# Nanobody variants against a gamma-glutamylcyclotransferase family protein

The binder covers a largely helical surface of a gamma-glutamylcyclotransferase family protein from Eubacteriales. One helical stretch presents an arginine and neighbouring tyrosines, while another mixes acidic and aliphatic side chains.

Target: MSMVFVYGTLMKGYENHRYYLAQAEYLGKGEIEGYALYAVSSFPGIVPEKGEKVKGELYRVDSDTLVELDILEGEGSLYLRKMVKVTMDQKTVEAWVYIWNGETRGKKKINYDDQPWKG

Starting nanobody (VHH): ELQLVESGGGLVQAGGSLTVSCAASGSTRGLPLMGWSRQAPGKERELVAEITRNGVAEYADTVKGRFTISRDNAKNTLYLQMNSLKPEDTAMYYCAAIRKFAALEEPIYYWGQGTQVTVSG

Structure prediction before any mutation:
Amino acid sequence: MSMVFVYGTLMKGYENHRYYLAQAEYLGKGEIEGYALYAVSSFPGIVPEKGEKVKGELYRVDSDTLVELDILEGEGSLYLRKMVKVTMDQKTVEAWVYIWNGETRGKKKINYDDQPWKG
Amino acid sequence: ELQLVESGGGLVQAGGSLTVSCAASGSTRGLPLMGWSRQAPGKERELVAEITRNGVAEYADTVKGRFTISRDNAKNTLYLQMNSLKPEDTAMYYCAAIRKFAALEEPIYYWGQGTQVTVSG
Repeated sequence: MSMVFVYGTLMKGYENHRYYLAQAEYLGKGEIEGYALYAVSSFPGIVPEKGEKVKGELYRVDSDTLVELDILEGEGSLYLRKMVKVTMDQKTVEAWVYIWNGETRGKKKINYDDQPWKG
Repeated sequence: ELQLVESGGGLVQAGGSLTVSCAASGSTRGLPLMGWSRQAPGKERELVAEITRNGVAEYADTVKGRFTISRDNAKNTLYLQMNSLKPEDTAMYYCAAIRKFAALEEPIYYWGQGTQVTVSG
């Protein structure tokens, strides 16, 4: 079992949640520091950026689901999966997150006050 | 490439039961959704049932309560158990799958060649 922090189409109410996370254990809302959120296409991406934060959701998934998420996210090319610290109301936990590995030039940054990502 | 091959169709009496199967081979990873559609002569193809990789199923109203979709990811096989069959269920039954890639905003659709189910009254 692994923990995964999601900030886009895998969140509750969004397209990929039904396909991948509908039966995964939802652990709550949280945020990560040191990353900025961009609308890289019809879907979002995050990149390292000092002073920035990203709101999202935390799930516990089995190893088979993690393999399928890597395929969805194009892990190793389009996104890179990395371990990060997720801050929840009263605790900090480590979780996997998918970091955008492409360009952000000309893409809209989504400021913290406009988060979580809304589509 | 992904190949979908249906089997198990045949002739069955009204009120009877039948299970059709769809074997997936080749590139079988990255298939978040699979399903069954059917087409009767002179009619449009209609969705019968769909199931996510993690087992969330949905059904057309016309088959709800009579049909059960299931998916064995280890065997890469999709099933449709059809009970209480009616002459109106007579159709060619097609297996379908979608593949999603991170960079593509639109999924890629795959179809089998179909298996005939004929329900005689």

All structures and outcomes here are computed, and none has been measured experimentally. Numbering is sequential along each chain, not by an antibody scheme. Each trial mutates the best design so far and is compared with it.

## 1. G30→Y/E58→F

G30→Y/E58→F is predicted to make the nanobody bind far worse. Beforehand, the G30 backbone in CDR1 hydrogen-bonds to target E68, and E58 in CDR2 forms a salt bridge with target R18. The variant cannot be placed reliably. Crowding by tyrosine or loss of the charge pair could be responsible, and the trial does not separate them.

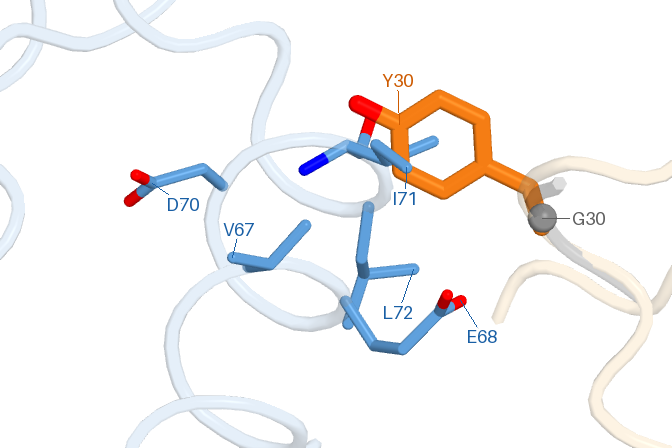
G30→Y laid onto the earlier pose near target E68 and I71, with the old side chain gray, the new one orange and target residues blue. The close-ups each come from a single predicted structure, whose polar contacts are dashed; some don't hold up in repeat predictions, and the text doesn't count them.

## 2. R29→V/P32→W

In predicted binding, the R29→V/P32→W variant is about unchanged, and it is not kept. In CDR1, R29 originally rests on target I71, and P32 on target Y19 and Y20. Neither replacement holds a steady contact. The binder shifts: its L31 meets target D64 and V67, and its E50 trades a salt bridge with target R18 for a hydrogen bond to Y19. These gains may offset the losses.

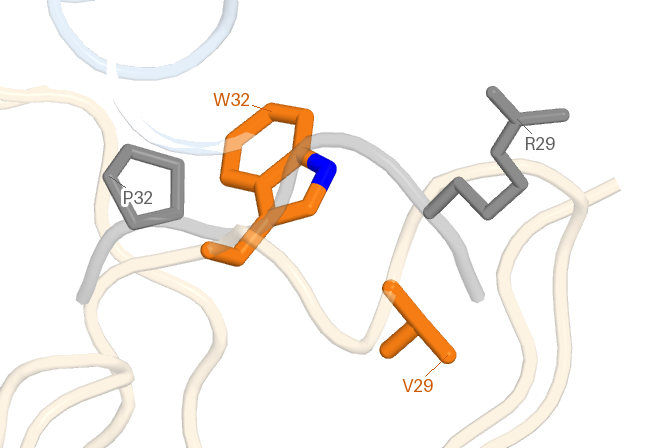
R29→V/P32→W, with the old binder laid onto the new pose and no target residue near enough to draw.

## 3. E58→K

Within CDR2, E58→K decreases the expected affinity. Glutamate pairs with target R18, whereas the lysine variant has no dependable pose. Repulsion between two positive side chains is a plausible cause.

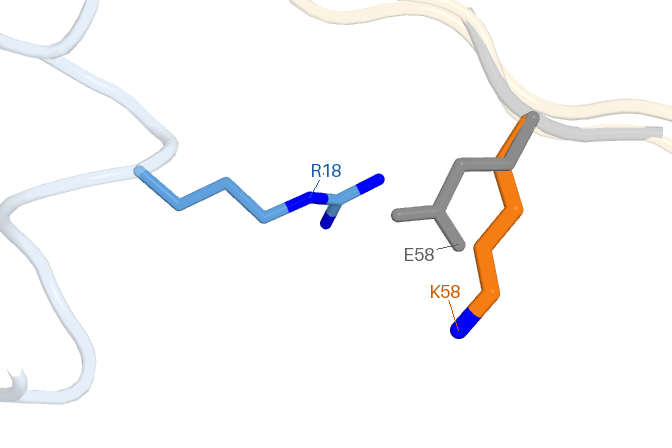
E58→K laid onto the earlier pose beside target R18.

## 4. I98→Y

Per the model, I98→Y probably impairs recognition of the target. I98 in CDR3 only grazes target Y19, and with tyrosine the binder's placement becomes uncertain. A rigid aromatic ring may not fit this space.

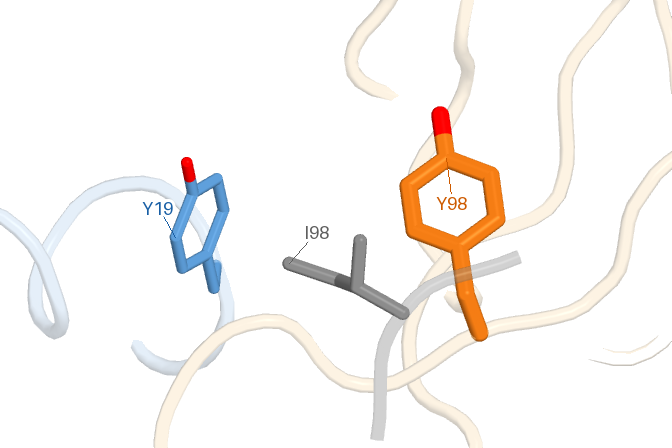
I98→Y beside target Y19.

## 5. K100→F/A102→R

K100→F/A102→R makes the nanobody bind better in the model and becomes the best design so far. In CDR3, F100 gives up lysine's salt bridge with target E15 but stays against Y19. R102 keeps alanine's backbone hydrogen bond to target L72. It adds a salt bridge with target E73, a hydrogen bond to T9, and packing against F43, L72, E73, L78 and Y79.

Arginine seems well suited, with a long stem for the nonpolar residues and a charged tip for the acid. However, contacts also change elsewhere, and neither mutation can take sole credit.

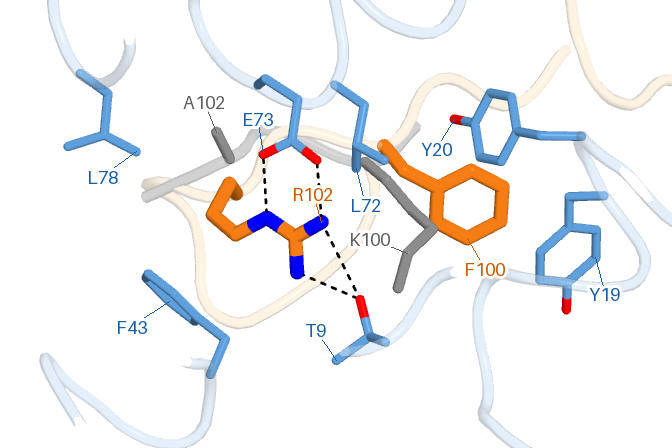
K100→F/A102→R among target T9, Y19, F43, L72 and E73.

## 6. R102→K

Computed binding of the R102→K variant is about the same, and arginine stays. Lysine loses the contacts with target T9, L78 and Y79 but preserves the E73 salt bridge, the L72 backbone bond and packing against F43. A long, positive side chain appears to be the main requirement.

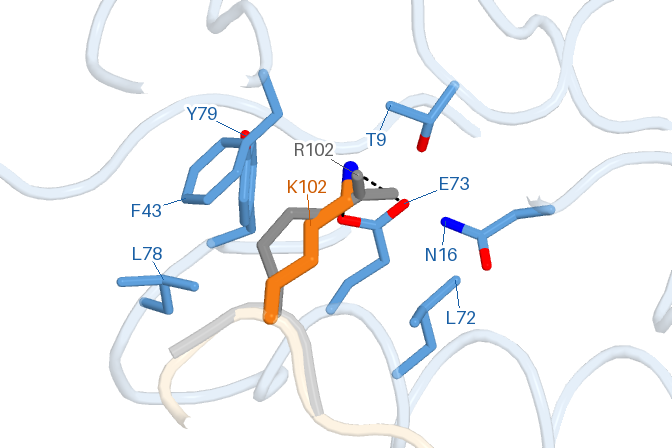
R102→K near target T9, F43, L72 and E73.

## 7. P32→M

In CDR1, P32→M lowers the predicted affinity. Proline here lies against target Y20 and E68, and methionine reaches Y19 as well. Elsewhere, binder G30 regains a backbone bond to target E68, while binder R53 loses a salt bridge with target D62. Proline's restraint on the loop may matter more than extra contact.

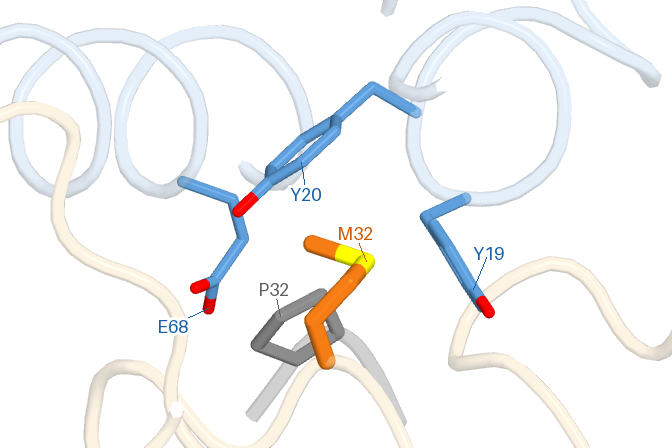
P32→M beside target Y19, Y20 and E68.

## 8. P32→L

The model suggests that P32→L severely impairs recognition. Leucine touches the same target residues as methionine, but binder R53 loses its salt bridge with target E68. Larger residues may disturb the neighbouring charge pairs in this pose; tryptophan is tolerated in trial 2, but with a second mutation and a shifted binder.

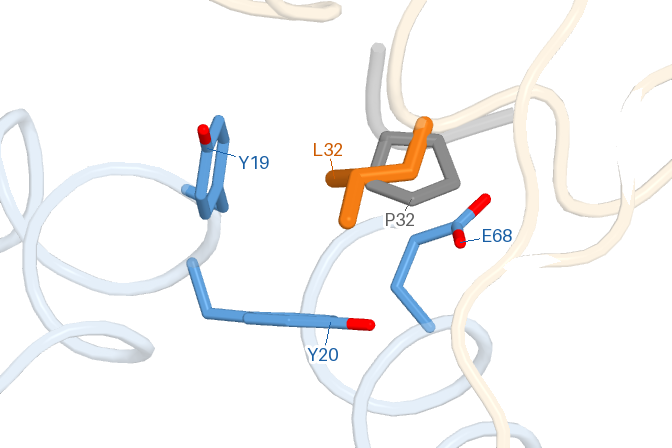
P32→L beside target Y19, Y20 and E68.

## 9. R102→F

R102→F is expected to make the nanobody bind far worse. Phenylalanine still lies against target F43, L72 and E73 and keeps the backbone bond, but cannot form the E73 salt bridge or T9 hydrogen bond. Since lysine manages without the latter, the missing positive charge is the likelier cause.

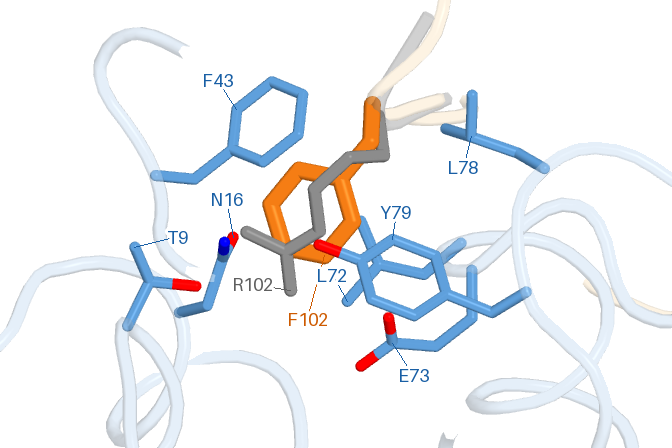
R102→F among target T9, F43, L72 and E73.

## 10. A103→G

Modelled binding is impaired in the A103→G variant. This CDR3 alanine only brushes target L78, and glycine is similarly peripheral at target F43, so contacts explain little. Glycine may loosen the loop next to binder R102.

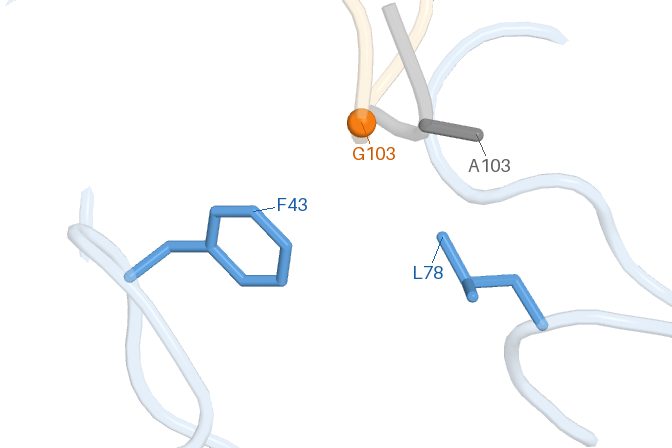
A103→G near target F43 and L78.

## 11. F101→S

Within CDR3, F101→S increases the predicted affinity and is carried forward. Phenylalanine leans on target I71, whereas serine hydrogen-bonds to the backbone of I71 and L72. Binder R29 gains contacts with target E68 and I71, and binder G30 bonds to E68 again, although binder R53 loses some contacts. The smaller residue may let CDR1 settle against the helix.

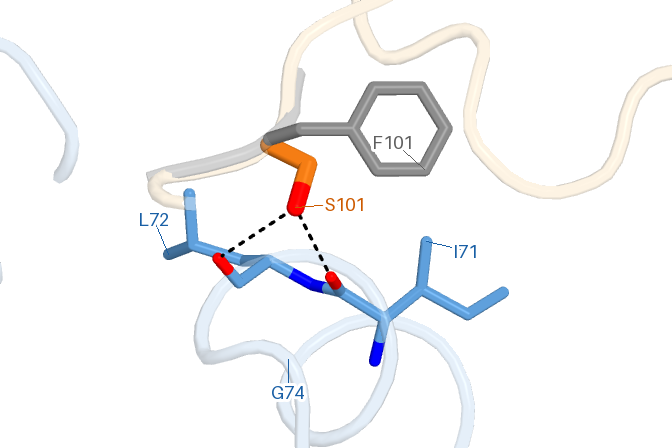
F101→S beside target I71, L72 and G74.

## 12. V56→L

Per the model, V56→L probably leaves recognition intact, and valine stays. V56 in CDR2 rests against target Q23, while leucine only skims R18, A22 and Q23. Binder N54 also loses its bond to the target Y19 backbone, apparently at little cost.

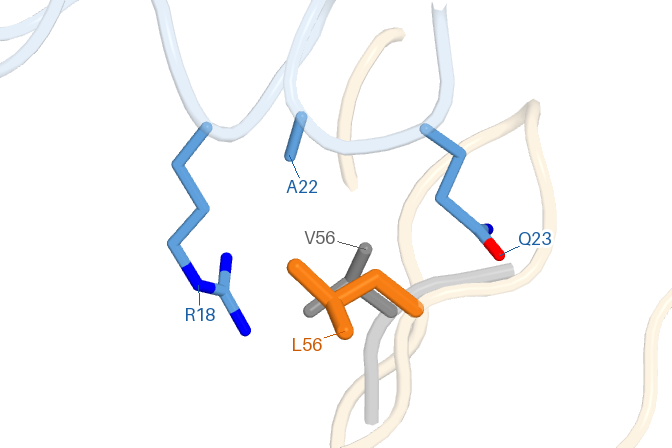
V56→L near target R18, A22 and Q23.

## 13. F100→K

Reverting with F100→K weakens predicted binding. In the best design so far, F100 sits against target L72. Lysine exchanges this for a salt bridge with target E15 and a hydrogen bond to N16, and binder N54 loses its bond to target Y19. In this setting, the polar contacts seem not to repay the lost nonpolar packing.

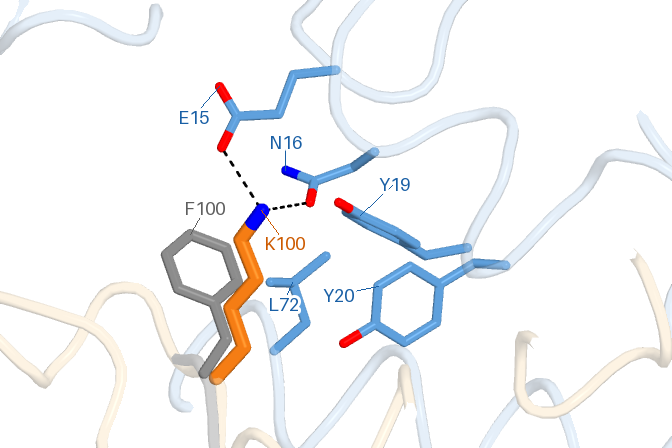
F100→K among target E15, N16, Y19 and L72.

## 14. R53→F/V56→L

For predicted binding, the R53→F/V56→L variant is about unchanged and is not adopted. R53 in CDR2 forms salt bridges with target D64 and E68; phenylalanine instead lies against Y20, T65 and E68. L56 touches target Q23 and bonds to it through its own backbone. These contacts may compensate for the lost charge pairs.

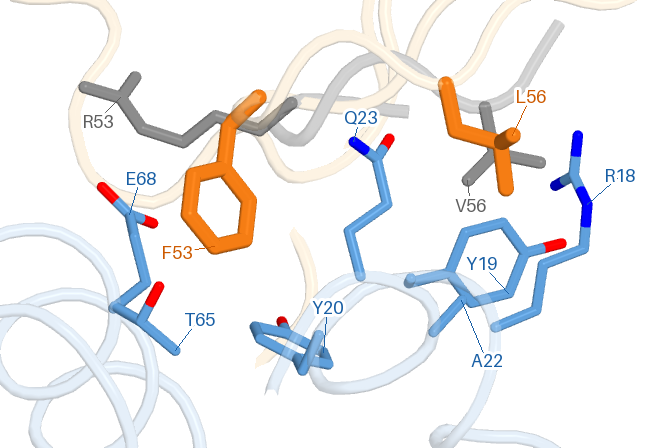
R53→F/V56→L near target Y20, Q23, T65 and E68.

## 15. R53→F/F100→K

Together, R53→F/F100→K hardly alter the computed affinity, and neither is kept. F53 again trades salt bridges for packing against target Y20, T65 and E68, while K100 reaches target E15, N16 and Y19. Because F100→K alone fares worse, F53 appears to offset its cost.

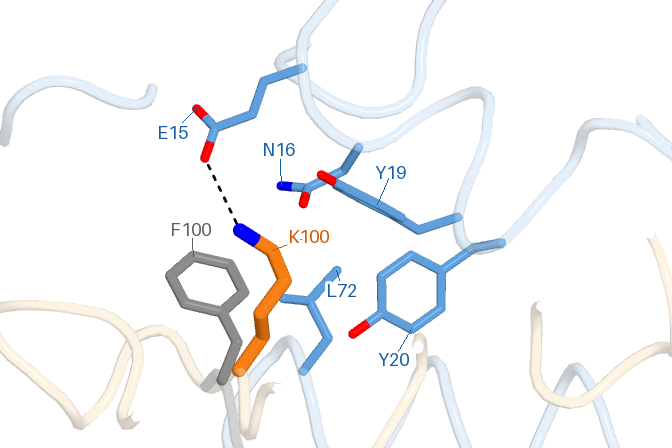
F100→K among target E15, N16, Y19 and Y20.

## 16. E58→D

E58→D probably preserves recognition, according to the model, and glutamate stays. The shorter aspartate still forms the salt bridge with target R18. Alongside trial 3, this suggests that charge matters more here than length.

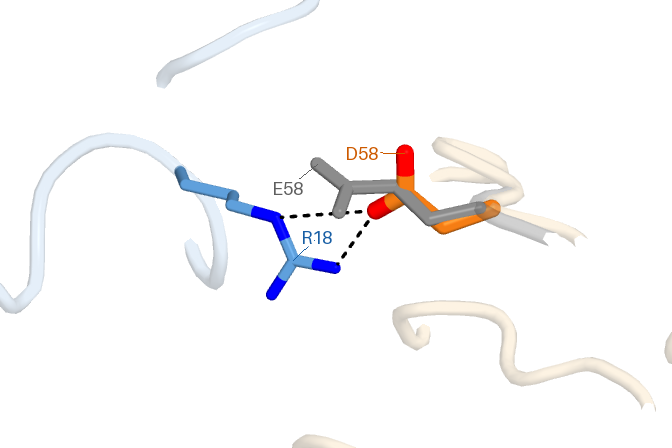
E58→D beside target R18.

## 17. R53→Y

R53→Y is predicted to make the nanobody bind worse. Tyrosine stays against target E68 but forfeits the salt bridges with D64 and E68. It also lacks phenylalanine's contacts with target Y20 and T65, perhaps because its hydroxyl prevents the same fit.

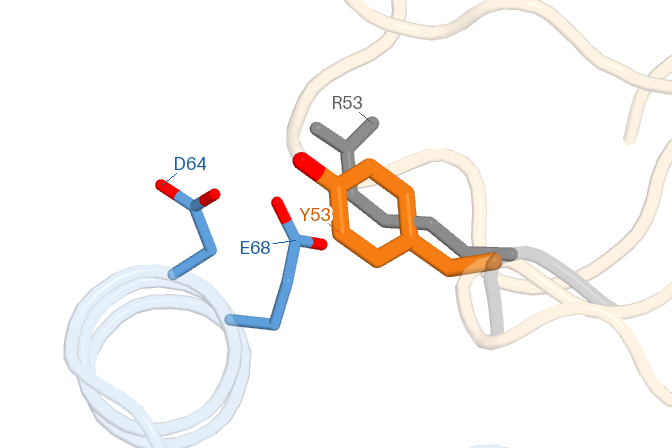
R53→Y beside target D64 and E68.

## 18. L33→F

Expected binding is impaired for the L33→F variant. Both side chains contact target Y19 from CDR1. Binder E58 gains packing against target R18, and binder N54 loses its bond to target Y19. That loss is tolerated in trial 12, so the contacts offer no clear explanation.

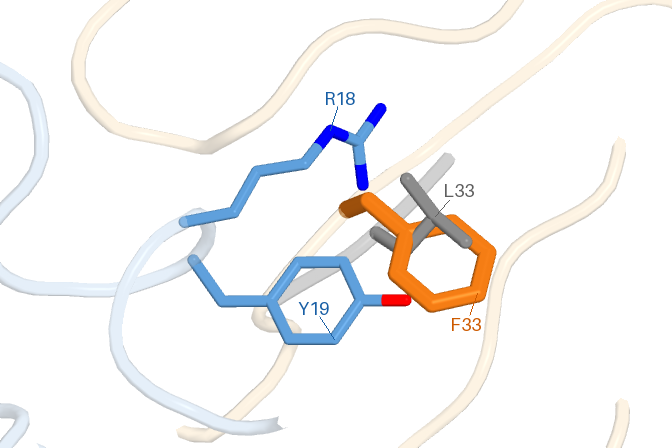
L33→F beside target R18 and Y19.

## 19. I98→M

Within CDR3, I98→M raises the predicted affinity and is kept. Isoleucine has no stable target contact in this design, whereas methionine reaches target Y19. Binder S101 also settles against target L72 and loses its bond to I71. A flexible, unbranched chain may fit where tyrosine, tried on the starting design, does not.

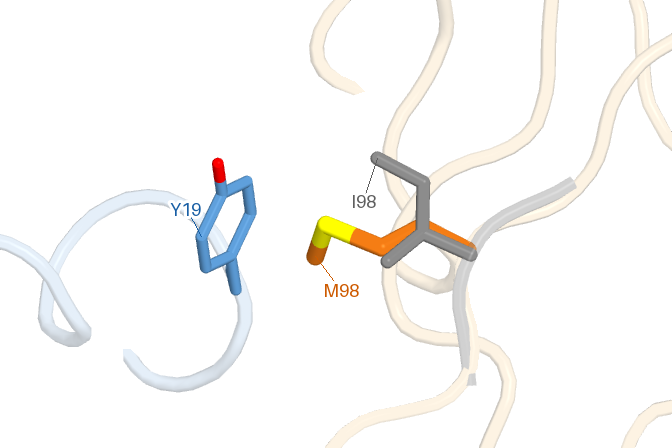
I98→M beside target Y19.

## The best design

The best design overall carries I98→M/K100→F/F101→S/A102→R, all in CDR3. It is predicted to bind far better than the start, and its interface is modelled with confidence.

Final nanobody: ELQLVESGGGLVQAGGSLTVSCAASGSTRGLPLMGWSRQAPGKERELVAEITRNGVAEYADTVKGRFTISRDNAKNTLYLQMNSLKPEDTAMYYCAAMRFSRALEEPIYYWGQGTQVTVSG

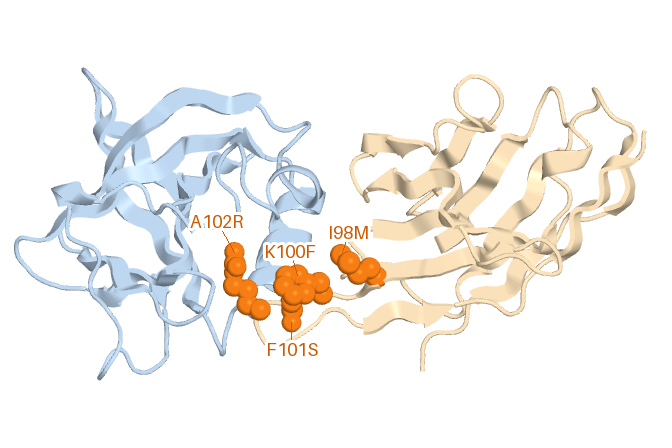
The final complex, with the target pale blue, the binder pale orange and side chains that differ from the start as orange spheres.

## What this target wants from a binder

Around target I71, L72 and E73, the predictions favor a long, positive side chain at binder position 102, either arginine or lysine. They prefer small, polar serine to phenylalanine at 101, and phenylalanine to lysine at 100 when binder R53 is present.

Target Y19 and Y20 suit nonpolar partners of modest size: binder P32, L33 and a flexible M98. The charged patches suit opposite charges. Binder R29 and R53 pair with target D64 and E68, although phenylalanine at 53 is tolerated in the combinations tried. Target R18 pairs with binder E50 in the final design, and with either acid at 58 in earlier ones. Binder N54 and V56 cover target Q23, and leucine is acceptable at 56.

The predictions disfavor phenylalanine at binder positions 102 and 33, tyrosine at 53 and 98, lysine at 58, methionine or leucine at 32, and glycine at 103. On this surface, they reward matched charge and fit more consistently than added bulk.